# Tuning a nanobody against a bacterial ABM domain protein

The target is a bacterial protein containing an ABM (antibiotic biosynthesis monooxygenase) domain.

Target sequence: MIVIGTITFPQERANDVAQCYSSLPAHPDFIKIAGTYVYNRPEEDIRAFSIFKFDEDRMDDANAYFETRYQAFSRVKDLKSKHEEWLDVQDALKIVEDGDFDLSII

Starting nanobody: QVQLVESGGGLVQAGGSLRLSCAASGFTSRIRVSFWYRQAPGKEREFVANIKRYNGTTYYADSVKGRFTISRDNAKNTVYLQMNSLKPEDTAVYYCAVLARRSKDYHDYYMYWGQGTQVTVSS

This is the structural model for those sequences.
Amino acid sequence: MIVIGTITFPQERANDVAQCYSSLPAHPDFIKIAGTYVYNRPEEDIRAFSIFKFDEDRMDDANAYFETRYQAFSRVKDLKSKHEEWLDVQDALKIVEDGDFDLSII
Amino acid sequence: QVQLVESGGGLVQAGGSLRLSCAASGFTSRIRVSFWYRQAPGKEREFVANIKRYNGTTYYADSVKGRFTISRDNAKNTVYLQMNSLKPEDTAVYYCAVLARRSKDYHDYYMYWGQGTQVTVSS
Repeated sequence: MIVIGTITFPQERANDVAQCYSSLPAHPDFIKIAGTYVYNRPEEDIRAFSIFKFDEDRMDDANAYFETRYQAFSRVKDLKSKHEEWLDVQDALKIVEDGDFDLSII
Repeated sequence: QVQLVESGGGLVQAGGSLRLSCAASGFTSRIRVSFWYRQAPGKEREFVANIKRYNGTTYYADSVKGRFTISRDNAKNTVYLQMNSLKPEDTAVYYCAVLARRSKDYHDYYMYWGQGTQVTVSS
């Protein structure tokens, strides 16, 4: 299954975020980090996200790690974080094809 | 064999409360989203609420927002609908539904439906 964890923070917090990131707890071996990416535009908060892949049978263990990981940013003022399950595009297309899918159910 | 069993329906006076339950069994794949729908006589089935398995994120139809609460018990594989401040307009058959894969070997999700439970709200 795929989880995307996101943080959003003001540009003036970038050094604090970098320090938190360098001190993140190590992820368990069953979690693969497929990538971590940053989006920055003038006059906007910085957005960063990580893509996590793991076996859905390990979902509760993975969720516990994500709670700990994103708590590591809690000292950064005005930072927002979330982690959410994402649907693979092939699965999304199949749900729509079957006629039971409404975009509001994502 | 997959099965969804609703319970907790009945007759209640306006302003009253009911709690619906939906027990899921026989699923070989993880349930991704659980739903409540309702259908009044002569009307189309309408969305009431949903809850995602991963983080418990909920969504409500405007007609029930603030009055109804969807929740789940992961250990029991059961989803609930707490219905407060009931109105005669809430009278309907309430259906449990879930979005899950047919099996781990398939790439497609399927919507599975319960048989429904009657809720009747008298004035």

The site on the target spans strand residues such as Met1, Val3 and Glu85, helix residues such as Met59, Asp91 and Ile95, and nearby loops. Both chains are numbered sequentially, so nanobody positions do not follow an antibody numbering scheme.

Every structure and outcome here is a computational prediction, with nothing measured. Each mutant is built on the best design so far, the template, and compared with it. Substitutions are always in the binder.

## 1. N50R and Y54W

Does predicted binding go up, go down or stay flat with N50R and Y54W? Far down.

In the template, CDR2's Tyr54 lies against target Met1, Val3, Met59 and the His83–Glu85 stretch, hydrogen bonding to His83. Binder Asn50 only grazes target Ile105. The mutant cannot be placed reliably. Tryptophan may be too bulky for the tyrosine's niche, though the arginine could also be responsible.

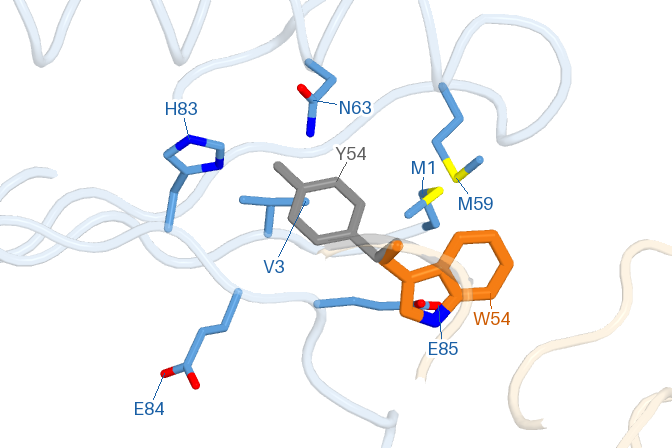
Y54W overlaid on the template's pose, with the old side chain gray, the new one orange and target residues, including Met1, Val3 and His83, blue. These views use one predicted model apiece and draw its polar contacts as dashes; the text counts only contacts that most of the models share.

## 2. F35G and K104G

Up, down or flat: where does modelled binding go after F35G and K104G? Down.

CDR3's Lys104 loses its salt bridge to target Asp57, and CDR1's Phe35 its light touch on target Ile105. Glycine has no side chain to replace either, and a new hydrogen bond from binder Asn55 to the target's His83 backbone apparently cannot compensate.

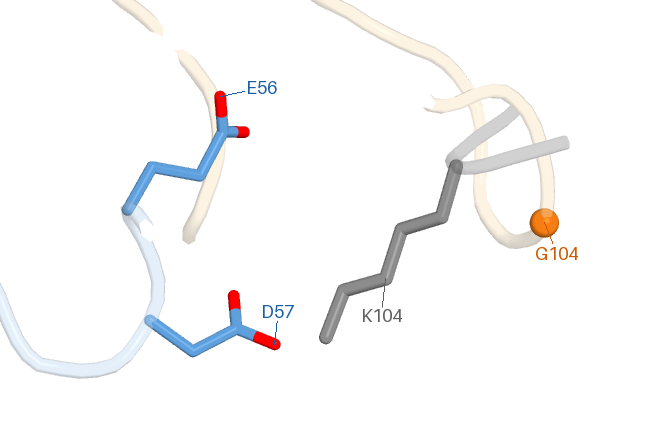
K104G beside target Glu56 and Asp57.

## 3. L99D and D108S

What do L99D and D108S do to the predicted strength of the complex? They weaken it greatly.

In the template's CDR3, Leu99 rests on target Ile95 and Asp108 on target Lys94. No dependable binding mode emerges for the mutant. Burying a charged aspartate against isoleucine is a plausible cost, but its effect cannot be separated from the serine's.

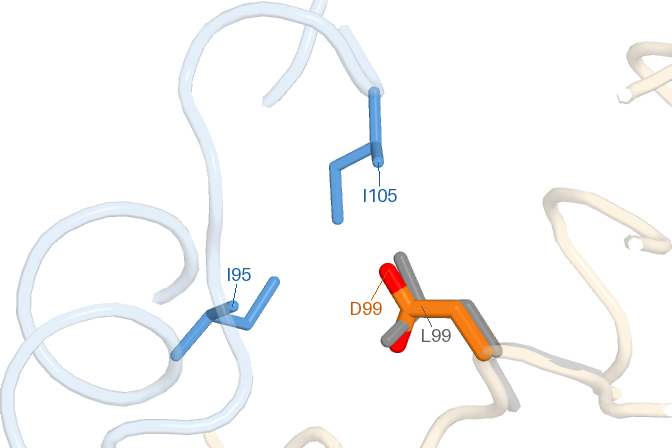
L99D overlaid on the template's pose, near target Ile95 and Ile105.

## 4. Y109F and M111I

Is the Y109F, M111I mutant predicted to bind more tightly or more loosely? More tightly, and it becomes the template.

CDR3's Phe109 keeps the tyrosine's contacts with target Leu87, Asp91 and Ile95, suggesting that the hydroxyl is dispensable. Binder residue 111 moves from target Asp100 to Phe101, a more natural partner for a hydrophobic side chain. Binder Phe35 and Tyr37 also close on that ring, while the backbone of binder Arg30 gains a hydrogen bond to target Glu56. The new hydrophobic cluster may explain the gain, although neither substitution is tested alone.

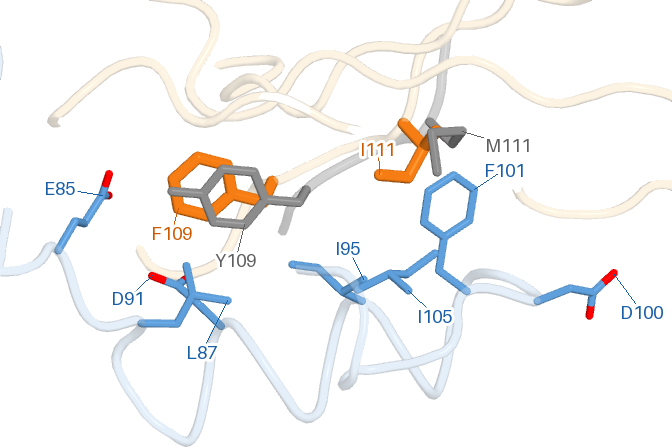
Y109F and M111I among target Leu87, Asp91, Ile95, Asp100 and Phe101.

## 5. F35L, Y54Q and F109L

Do F35L, Y54Q and F109L compromise predicted binding? Yes, severely.

The binder gives up three aromatic rings: Phe35 against target Phe101, Ile105 and Ile106, Tyr54 against the strands, and Phe109 against target Leu87, Asp91 and Ile95. The mutant has no trustworthy placement, perhaps because smaller side chains cannot fill those spaces.

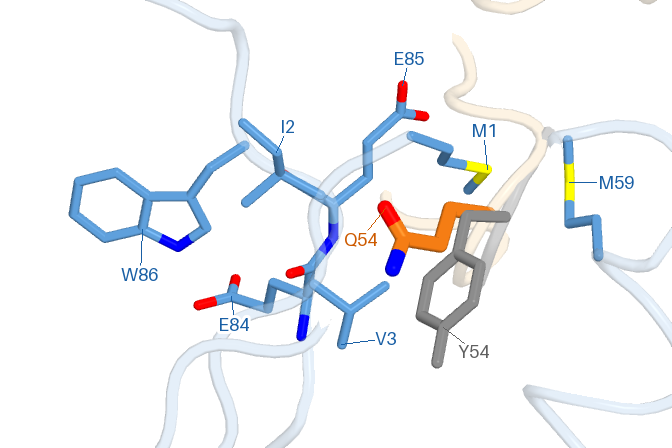
Y54Q overlaid on the template's pose, near target Met1, Val3, Met59 and Glu85.

## 6. L99V and F109I

Is the L99V, F109I mutant a predicted improvement? No, it is a step backward.

Binder residue 99 trades target Ile95 for Phe101, and residue 109 trades target Leu87 for Lys94. Binder Arg32 also stops packing against target Glu56. Both replacements are hydrophobic but branch close to the backbone, so shape may be the problem.

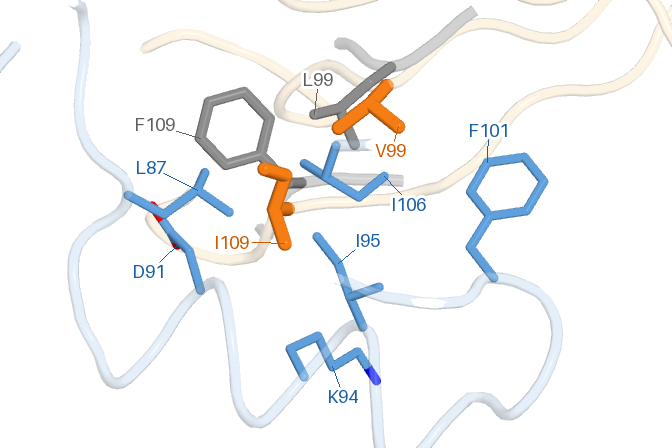
F109I and L99V with target Leu87, Lys94, Ile95 and Phe101.

## 7. Y54H, N55H and D108P

Do Y54H, N55H and D108P send computed binding up or down, or leave it flat? Sharply down.

Of the three binder residues, only Tyr54 is deeply engaged, including a backbone hydrogen bond to target Asn63. Asn55 brushes target His83 and Glu84, and Asp108 has no stable partner in this template. The mutant's position is uncertain. Histidine may underfill the tyrosine's site, or proline may distort CDR3.

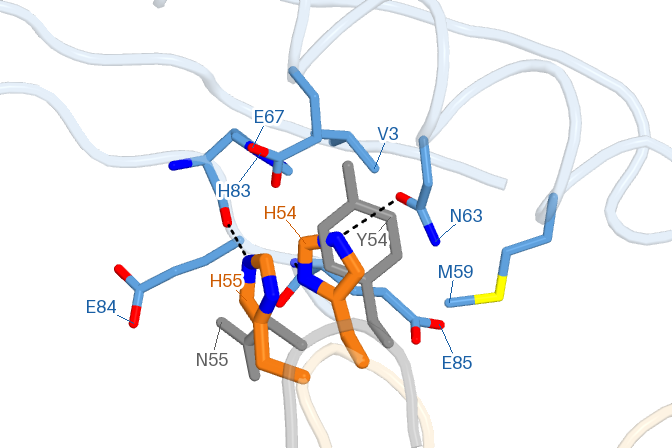
Y54H and N55H near target Val3, Asn63, His83 and Glu84.

## 8. R32Q, R101H and D108I

Up, down or flat: what is expected of binding after R32Q, R101H and D108I? Down, by a lot.

In the template, CDR1's Arg32 forms salt bridges with target Glu56 and Glu85, and CDR3's Arg101 with target Glu56 and Asp91. Binder Asp108 has no lasting contact to lose. Glutamine and a mostly neutral histidine remove positive charge facing an acidic surface, which may be why no convincing complex appears.

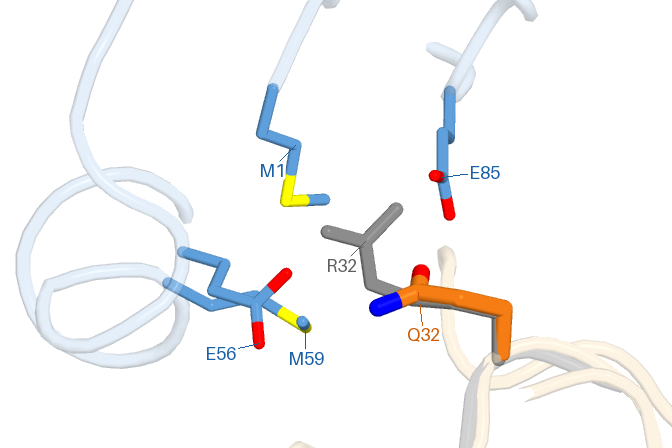
R32Q overlaid on the template's pose, near target Met1, Glu56 and Glu85.

## 9. K52T, L99F and R101K

What do K52T, L99F and R101K do to the modelled complex? They weaken it drastically.

Threonine is probably too short to reproduce binder Lys52's hydrogen bond to the target's Ile106 backbone. Phenylalanine adds bulk beside target Ile95, and lysine keeps Arg101's charge without its broad hydrogen-bonding head. With no reliable pose, all three remain suspects.

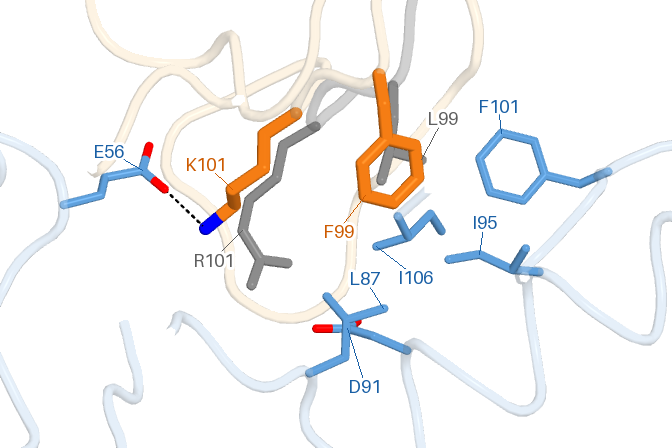
L99F and R101K with target Glu56, Leu87, Asp91 and Ile95.

## 10. Y106K, H107Q and F109M

Is the Y106K, H107Q, F109M mutant expected to be a tighter or a looser binder? Tighter, and all three substitutions join the template.

In CDR3, position 106 makes no consistent contact before or after, and Gln107 gives up the histidine's faint touch on target Asp91. Met109 still lies against target Asp91 and Ile95 but leaves Leu87. These contacts do not explain the gain. Flexible methionine might fit the helix better, or the lysine might complement the acidic target from a distance.

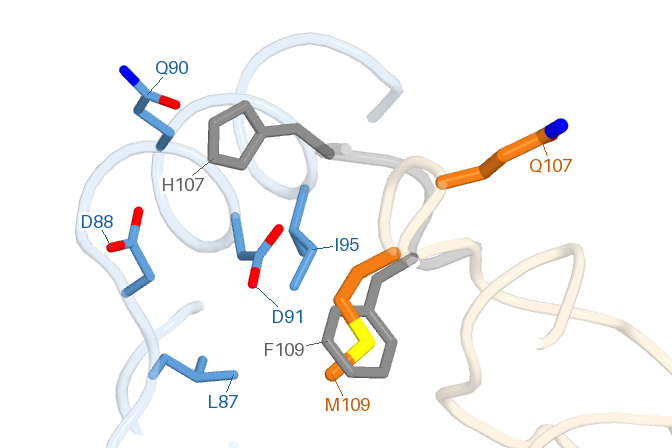
F109M and H107Q near target Leu87, Asp91 and Ile95.

## 11. S29T and R32Y

Do S29T and R32Y compromise computed binding? Yes, badly.

Binder Ser29 only skims target Glu56, whereas Arg32 lies on target Met1 and pairs with Glu56 and Glu85. Tyrosine cannot form those salt bridges. The mutant is not placed with confidence, however, and threonine may contribute too.

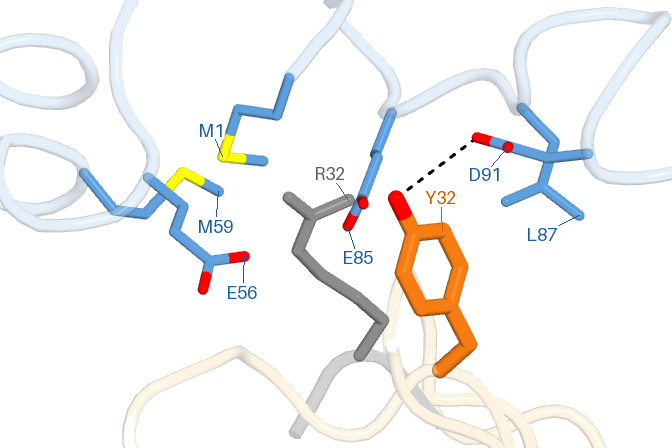
R32Y with target Met1, Glu56, Glu85 and Leu87.

## 12. S29W, Y54S and R101N

Do S29W, Y54S and R101N improve predicted binding? No, they are a large step backward.

Serine removes the binder's Tyr54 ring, asparagine removes the charge that pairs Arg101 with target Asp91, and tryptophan adds bulk near target Glu56. Any of these could account for the lack of a credible pose.

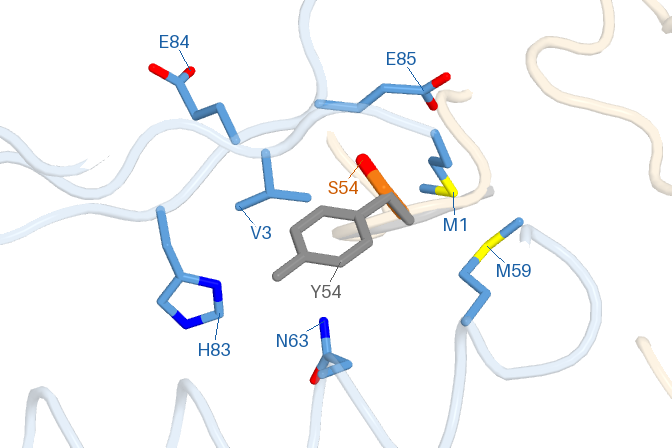
Y54S overlaid on the template's pose, near target Val3, Met59, Asn63 and His83.

## 13. N50Y, L99I and I111Y

Is modelled binding up, down or flat with N50Y, L99I and I111Y? Down.

Binder Ile99 keeps the contact with target Ile95. Tyr50 leans on target Ile105 but loses the asparagine's hydrogen bond to its backbone. Tyr111 shifts from target Phe101 to Ile95, and binder Phe35, Tyr37 and Trp113 all lose Phe101 as well. The breakup of this cluster is a likely cost.

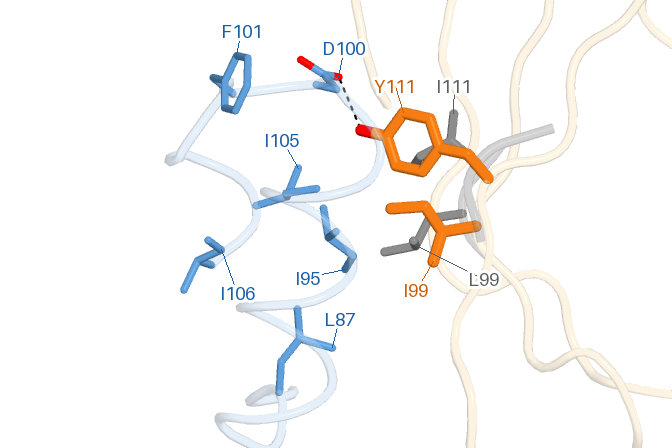
I111Y and L99I near target Ile95, Phe101 and Ile105.

## 14. R32Q and Y54N

Up, down or flat: how does predicted binding respond to R32Q and Y54N? Steeply down.

Neutral amides replace both the binder's charge facing target Glu56 and Glu85 and its ring against the strands. The mutant finds no well-defined position, suggesting that hydrogen-bonding ability alone is not enough here.

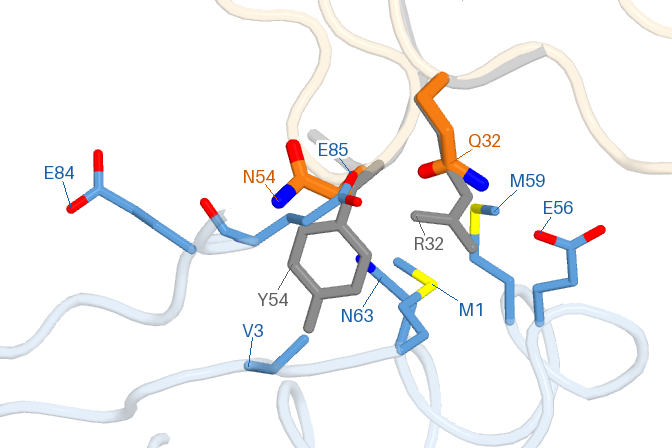
Y54N and R32Q overlaid on the template's pose, near target Met1, Glu56, Met59 and Glu85.

## 15. S29Y and R101K

What do S29Y and R101K do to the computed strength of the complex? They weaken it greatly.

Binder Tyr29, like the serine, only grazes target Glu56. Lys101 loses the arginine's salt bridge to target Asp91 and merely brushes Glu56. Packing also disappears between binder Arg30 and target Glu56, and between binder Asp108 and target Lys94. Arginine's reach and geometry seem to matter beyond its charge, though the tyrosine may share the blame.

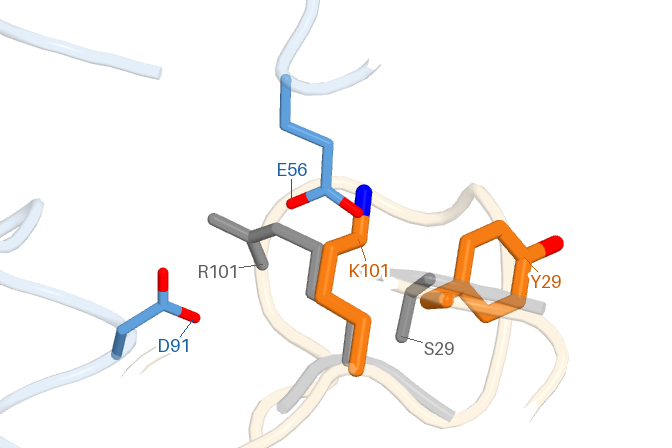
R101K and S29Y with target Glu56 and Asp91.

## 16. R30G and R32Y

Is the R30G, R32Y mutant modelled as tighter or looser? Looser.

Binder Gly30 keeps a backbone hydrogen bond to target Glu56 but loses the arginine's other contacts, including a salt bridge to target Asp60. Tyr32 exchanges salt bridges for packing against target Glu85, Leu87 and Ile106.

The neighbors rearrange. Binder Arg53 leaves target Asp60 for Glu56 and Glu85, binder Ser29 hydrogen bonds to Glu56, and binder Tyr54 loses target Asn63. Arg53 may partly stand in for Arg32, which could explain why R32Y retains a pose here but not alongside S29T.

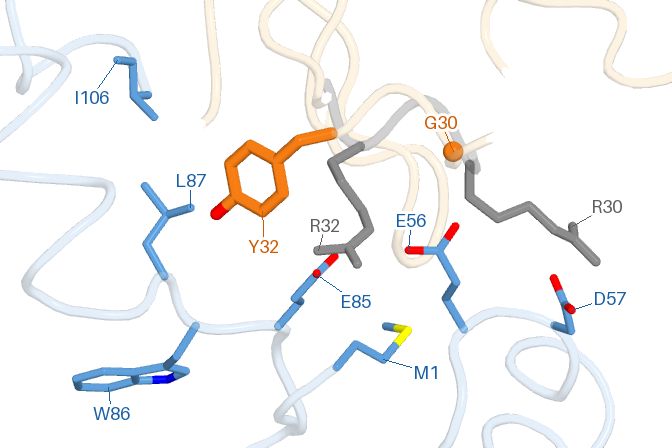
R32Y and R30G near target Glu56, Glu85, Leu87 and Ile106.

## 17. F35L and L99F

Do F35L and L99F compromise expected binding? Yes.

Binder Leu35 scarcely reaches target Phe101 and Ile105, where the ring sat snugly. Phe99 spreads across target Leu87, Ile95 and Ile106, but binder Met109 loses Ile95. The larger side chain may gain its contacts at a neighbor's expense.

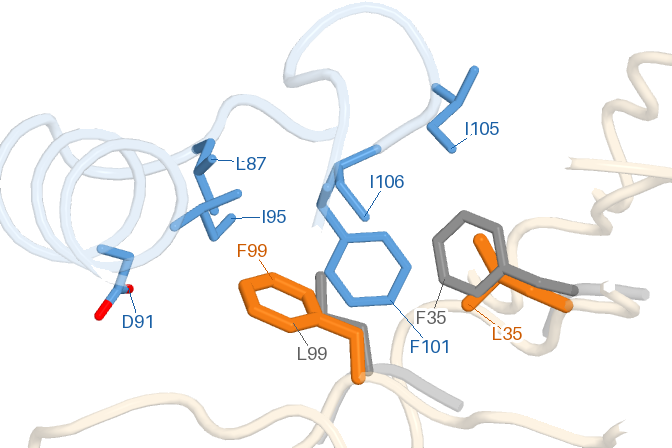
L99F and F35L among target Leu87, Ile95, Phe101 and Ile105.

## 18. R32V and Y54R

Is the R32V, Y54R mutant a predicted improvement? No, it is a major setback.

Valine cannot pair with target Glu56 and Glu85, and arginine at 54 would bring charge beside the target's hydrophobic Val3 and Met59. No reliable arrangement emerges, so moving the positive charge this way seems a poor trade.

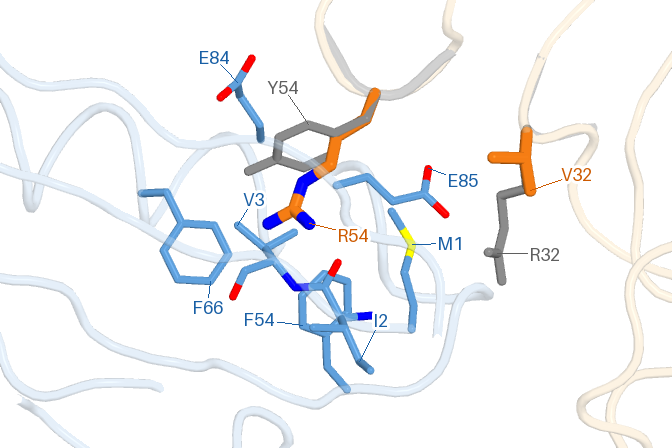
Y54R and R32V overlaid on the template's pose, near target Met1, Val3, Phe66 and Glu85.

## What this target wants

The best design is mutant 10, which carries Y106K, H107Q, Y109M and M111I relative to the start. Its predicted binding is far better than the starting nanobody's, with moderate confidence in the modelled interface.

Final sequence: QVQLVESGGGLVQAGGSLRLSCAASGFTSRIRVSFWYRQAPGKEREFVANIKRYNGTTYYADSVKGRFTISRDNAKNTVYLQMNSLKPEDTAVYYCAVLARRSKDKQDMYIYWGQGTQVTVSS

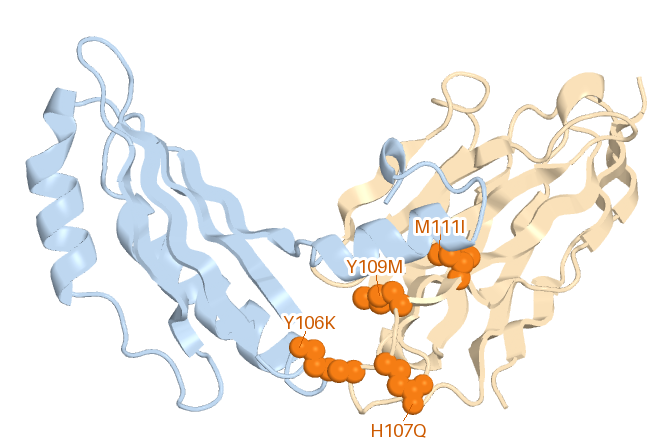
The final complex, with the target pale blue, the binder pale orange and side chains that differ from the start as orange spheres.

The predictions favor positive charges facing the target's acidic residues: binder Arg32 at Glu56 and Glu85, Arg30 and Arg53 at Asp60, Arg101 at Asp91, and Lys104 at Asp57. In CDR2, they favor Tyr54 against the strands, with Asn50 and Lys52 hydrogen bonding to the target's C-terminal backbone. Every mutant that replaces Tyr54 fares far worse, although each carries other substitutions too.

They also favor well-fitted hydrophobic side chains, with binder Leu99 and Met109 on target Ile95, and binder Phe35, Tyr37, Ile111 and Trp113 around target Phe101. Both gains come from changes to CDR3 between positions 106 and 111.

The changes to avoid, on this evidence from combined substitutions, are replacing Tyr54, removing interface arginines (even for lysine at 101), shrinking Phe35, putting charge or extra bulk at 99, and disturbing the cluster around the target's Phe101.